# Design review: a minibinder against the xylose operon regulatory protein

The target is the xylose operon regulatory protein from Planctomycetota.

Target sequence: MKRVALLIETSRSYGRSLLTGVRRYLAEHKHWSVFAELRDLETKPPPWLKNWDGDGILSRTGSPAMAKALMAVGVPTVELRATRFQTPFPFVGIDNQVIAQVAAEHLLQRGFRHFGVYAIDTEQFFEQRTECFVDIVRRQGRDCDVLIQPGHLEKPRQWEQQQNRLVRWLLELPKPVGILTSTDQLGFWLSDACRRANLSVPDEVAIVGTENDESLCEMSTPRLSSVHLDGERVGFEAASLLDKMMRGRRPPSRQLFFPPRGVITRQSSDIIAVEDPFLARALRLIQARACDGLRVDDILSEVPVSRSSLERGFRKLLGRSPNEEIVRVRLERSRELLLDTSLTLDDIARKTGFVTPQYFSNVFKKSFRESPGAYRTRLGK

Starting binder sequence: SSRREGYRPSYIRFLELMYFILREEKAFLQEFSDDFYGSGEPSEAAYQYALRQLAEFQVRIESYRV

Every structure and every verdict on binding here comes from computation, not measurement.

## 1. L29F

The binder bearing L29F is predicted to stick to the target better than the starting design. L29, in the binder's first helix, rests against target T10 and L38. F29 keeps L38 and trades T10 for A36 and E37, so the larger ring probably helps by covering more of this target loop. Binder E25 also gains contact with target L38, although binder S10 loses its hydrogen bond to target E160. The swap is carried forward.

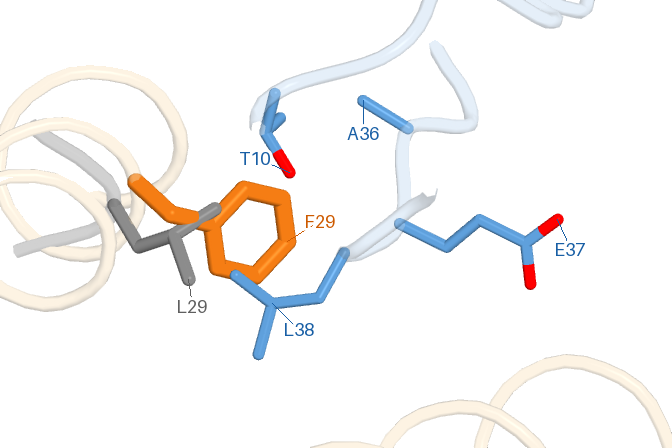
L29F beside target T10, A36, E37 and L38, with the old side chain in gray, the new one in orange and target residues in blue. Only one of the repeated predictions is pictured each time, with dashes for its possible hydrogen bonds; only those that persist from model to model count as bonds in the text.

## 2. R8S+E41L

Relative to the best design so far, R8S+E41L strengthens the modelled association with the target. Both positions lie in binder loops. R8 makes a backbone hydrogen bond to target R196, whereas S8 hydrogen-bonds to target E160. Nearby, binder Y7 settles against target P156, and binder Y11 and Y64 gain hydrogen bonds to target E154.

E41 only grazes target S33, and L41 finds no lasting partner. The contacts point toward the serine as the useful change, but neither swap is tested alone, so the credit belongs to the pair. Both are carried forward.

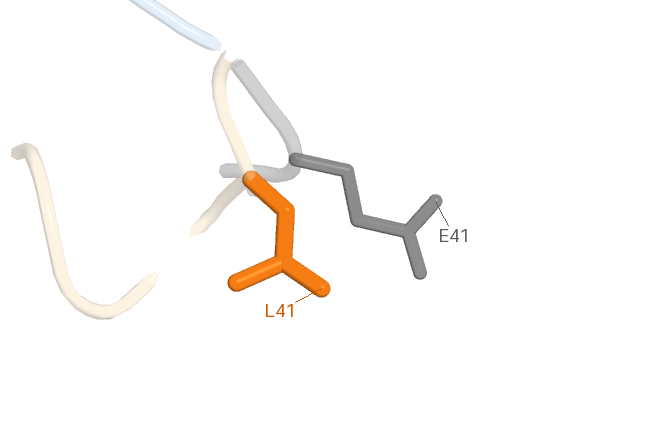
E41L, with no target residue near enough to be drawn.

## 3. F14Y+S39E

F14Y+S39E, two swaps in the first helix, makes the predicted interaction weaker than that of the best design so far. Binder F14 lies against target E154, W159 and W189, while Y14 keeps only the tryptophans. Binder S39 brushes target S33, and E39 makes no stable contact. The hydrogen bonds from binder E24 to target S215 and from binder Y64 to target E154 also disappear. An added hydroxyl may fit poorly in this aromatic patch, but the glutamate could share the blame. Neither swap is kept.

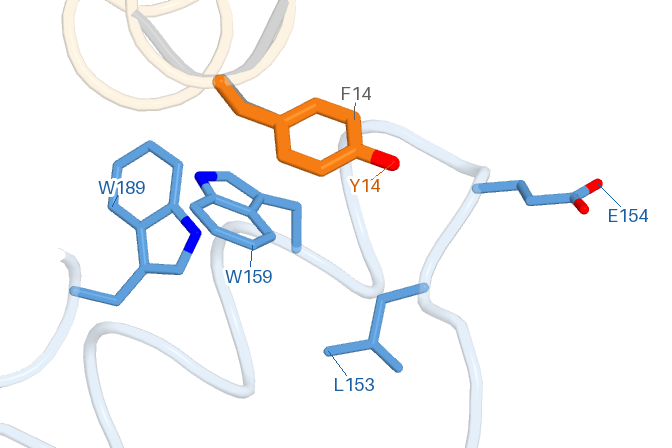
F14Y among target L153, E154, W159 and W189.

## 4. F28R

In the predictions, F28R looks like a large step backward from the best design so far. F28, in the binder's first helix, lies against target R16 and L19. The variant cannot be placed reliably on the target, so its contacts are unknown. A likely explanation is that arginine removes a nonpolar partner for target L19 and brings a positive charge next to target R16. F28 stays.

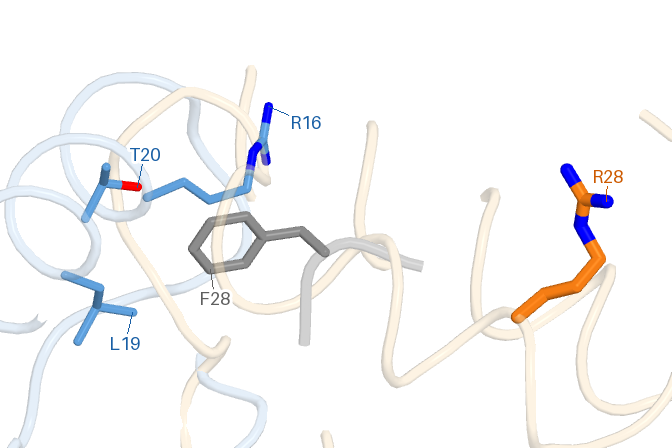
F28R near target R16, L19 and T20, with the variant laid onto the earlier design's pose.

## 5. E25R

Should the binder carry E25R, its affinity is expected to fall far below that of the best design so far. E25, in the first helix, hydrogen-bonds to target T10 and the backbone of S11, and also touches target L38. R25 keeps the T10 bond and reaches the backbone of target R39, but gives up the S11 bond and the L38 contact. The site probably needs a hydrogen-bond acceptor, which glutamate supplies and the arginine side chain does not. E25 stays.

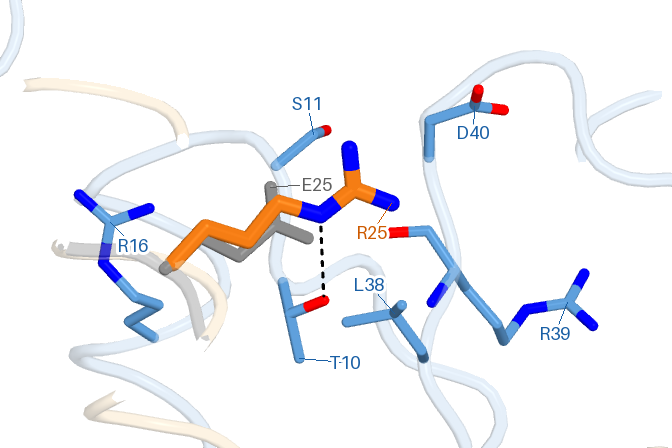
E25R with target T10, S11, R16, L38, R39 and D40.

## 6. E31K

Next to the best design so far, the E31K variant is predicted to bind about equally well. E31, in the first helix, makes only glancing contact with target R23, and K31 has no regular partner. Binder Y49 and Q53 gain hydrogen bonds to the target loop at E37 and L38, while some packing is lost elsewhere. The charge reversal is probably tolerated because this position contributes little in this design. The swap is not kept.

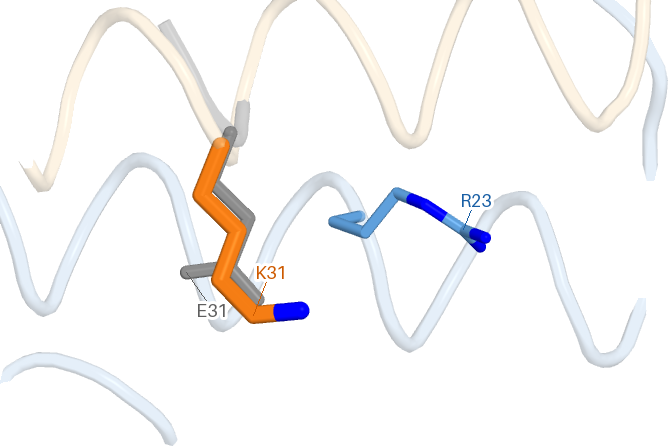
E31K beside target R23.

## 7. E16D

The binder bearing E16D is predicted to hold the target about as well as the best design so far. Neither side chain at this first-helix position makes sustained contact with the target, so shortening the acid while keeping its charge presumably changes little. E16 stays.

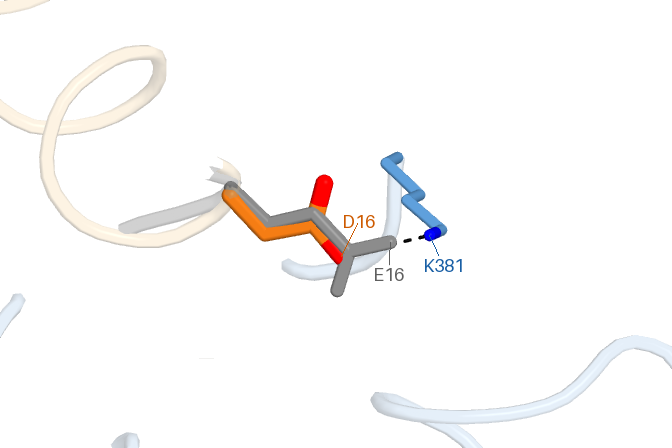
E16D shown with target K381.

## 8. Y49K

Relative to the best design so far, Y49K weakens the computed association. Y49, in the binder's second helix, lies across target P46, P47 and W48, whereas K49 only skims target E37 and W48. Prolines and tryptophan offer ring surfaces that suit an aromatic partner, and a flexible, charged lysine is probably a poor substitute. Farther away, binder F14 and Y64 lose their contacts with target E154. The swap is dropped.

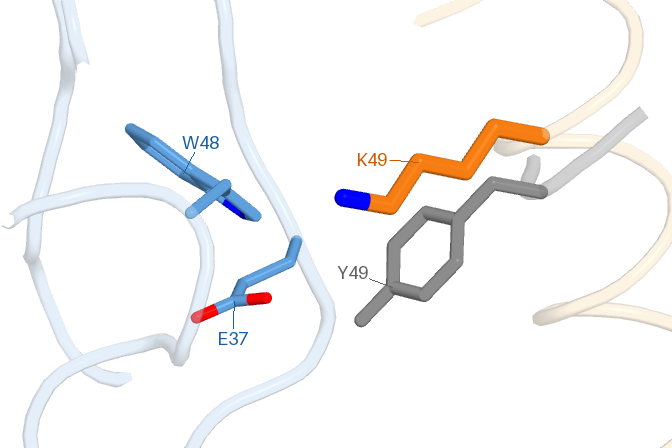
Y49K near target E37 and W48, with the old binder laid onto the new pose.

## 9. P42M

P42M makes the predicted interaction much stronger than that of the best design so far. P42, in the loop between the binder's helices, has no lasting target contact in that design, and M42 only brushes target V34 and A36. These contacts alone do not explain so large a gain.

Other positions shift as well: binder L41 now meets target L26, binder F29 reaches target T10, and binder E31 forms a salt bridge with target R23. Removing proline's backbone constraint may let the loop and its neighbors seat better, although a specific role for methionine cannot be excluded. The swap is carried forward.

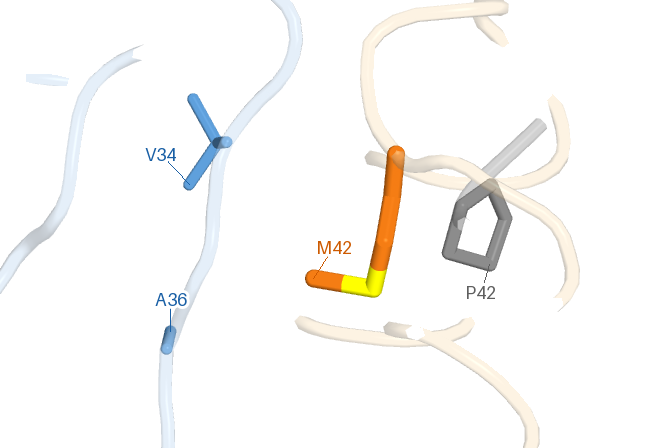
P42M beside target V34 and A36, with the old binder laid onto the new pose.

## 10. F36L

Against the best design so far, which now includes M42, F36L looks like a wash in the predictions. F36, late in the first helix, contacts target R23, L26 and V34. The smaller leucine keeps R23 and V34 but no longer reaches L26. Nonpolar bulk seems sufficient here, with or without a ring. The swap is not kept.

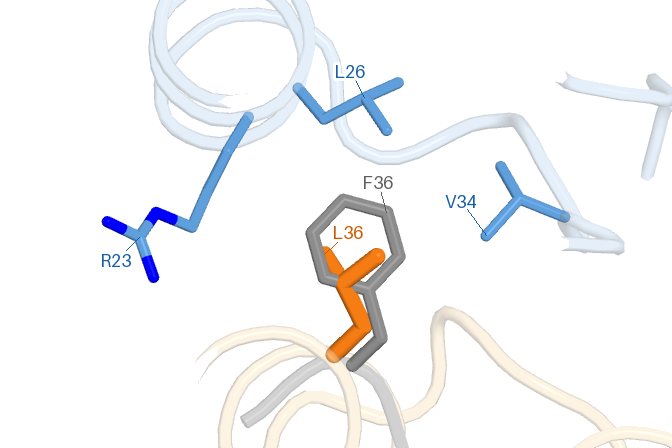
F36L against target R23, L26 and V34.

## 11. S39N+L41N

Should the binder carry S39N+L41N, its affinity is expected to stay near that of the best design so far. S39, at the end of the first helix, grazes target H31, and N39 has no steady partner. In the binder loop, L41 leans on target L26 and H31, while N41 instead hydrogen-bonds to the backbone of target W32. Both versions of position 41 keep a backbone-to-backbone hydrogen bond with target V34. That shared anchor, together with the new polar contact, may explain why the lost packing costs so little. Neither swap is kept.

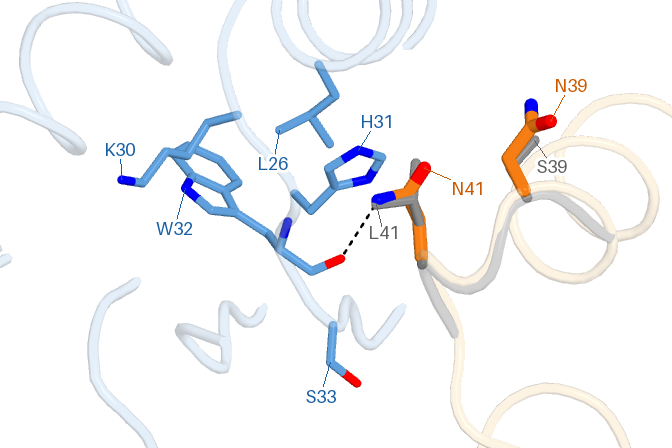
S39N+L41N with target L26, K30, H31, W32 and S33.

## 12. S10K+D35Q

The S10K+D35Q variant is modelled as binding about as well as the best design so far. The swaps sit near opposite ends of the first helix. K10 keeps serine's backbone hydrogen bond to target W159, loses the side-chain one, and extends to target Q163 and R196. Q35 replaces aspartate's salt bridge to target R23 with a hydrogen bond and packing, and binder E31 loses its bridge to R23 too. Each swap may be neutral, or their effects may cancel. Neither is kept.

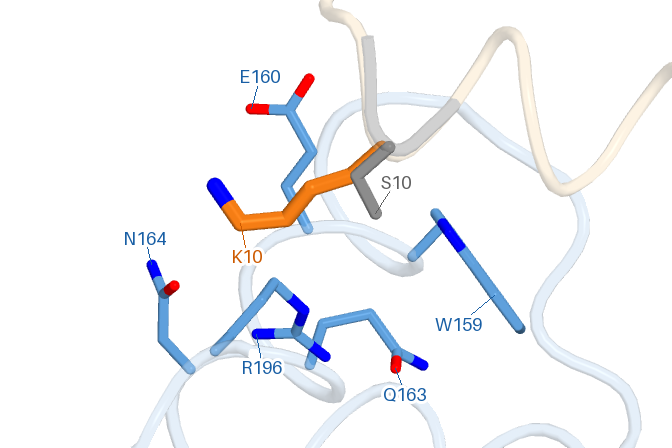
S10K among target W159, E160, Q163, N164 and R196.

## 13. F28Y

The binder bearing F28Y is predicted to stick about as well as the best design so far. Tyrosine preserves this first-helix position's contacts with target R16 and L19 and adds hydrogen bonds to target T20 and the R16 backbone. These bring no clear benefit, perhaps because they only repay the cost of taking the hydroxyl out of water. Read alongside F28R, the result suggests that an uncharged ring is what suits this site. F28 stays.

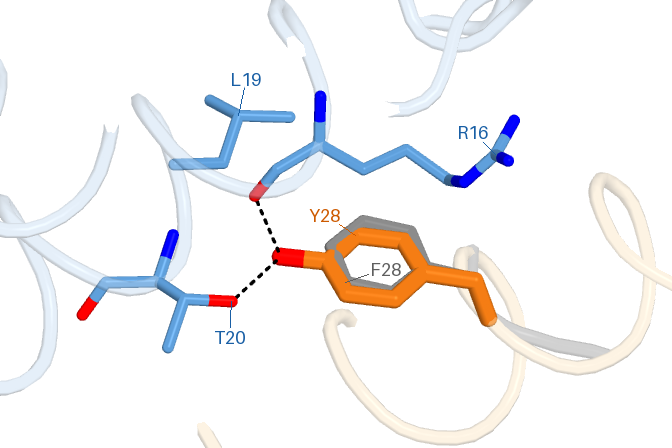
F28Y beside target R16, L19 and T20.

## 14. I21Q

Relative to the best design so far, I21Q leaves the predicted association essentially unaltered. I21, midway along the first helix, touches target Q185 and L216, whereas Q21 keeps only Q185. Binder E24 also ends up near the like-charged target D213. The site is partly polar, which may be why glutamine is tolerated. The swap is not kept.

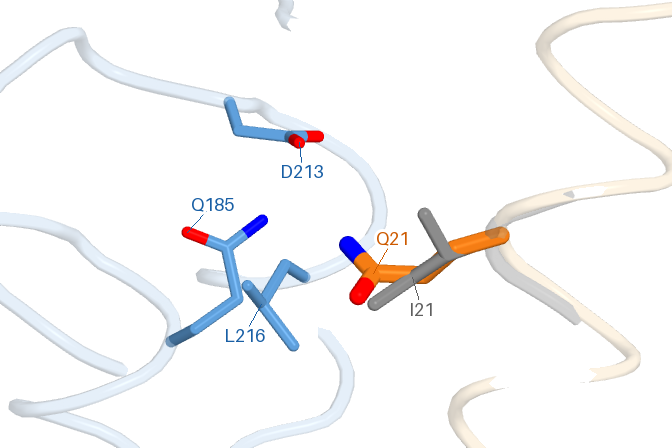
I21Q with target Q185, D213 and L216.

## The best design overall

The best design is variant 9, which carries R8S+L29F+E41L+P42M. It is predicted to bind far better than the starting design, and its interface is modelled with confidence.

Final binder sequence: SSRREGYSPSYIRFLELMYFILREEKAFFQEFSDDFYGSGLMSEAAYQYALRQLAEFQVRIESYRV

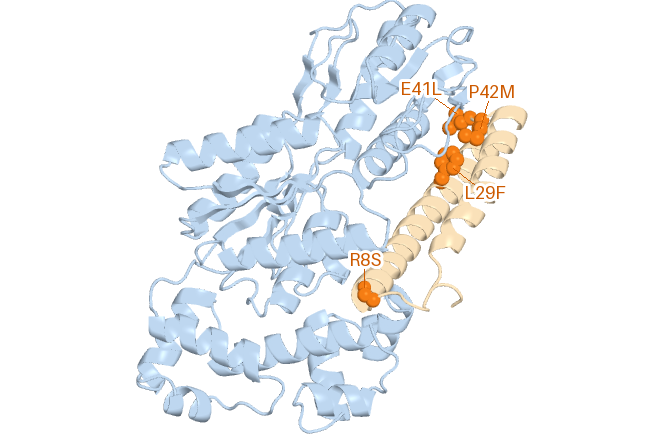
The whole final complex, with the target in pale blue, the binder in pale orange and the side chains that differ from the start as orange spheres.

## What this target wants from a binder

The predictions favor a long first helix with well-placed aromatic side chains and a polar anchor. Binder position 28 suits phenylalanine or tyrosine against target R16 and L19, and position 29 does better with phenylalanine than leucine along target A36 to L38. Binder E25 supplies the anchor, hydrogen-bonding to target T10 and S11. Binder F14 lies against target W159 and W189, flanked by binder Y11, R13 and L17, whose contacts are modelled but not tested by swaps.

Outside that helix, the predictions favor tyrosine over lysine at binder position 49, methionine over proline at 42, and S8 with L41 as a pair. In the best design, the loop between the helices hydrogen-bonds through its backbone to target V34. Binder positions 10, 16, 21, 31, 35 and 36 tolerate the swaps tried, alone or paired, as do 39 and 41 when both become asparagine.

The predictions weigh most heavily against arginine at binder position 25 or 28, and also against Y49K and the combination F14Y+S39E. They favor preserving the aromatic packing and the glutamate anchor over simply adding hydrogen bonds.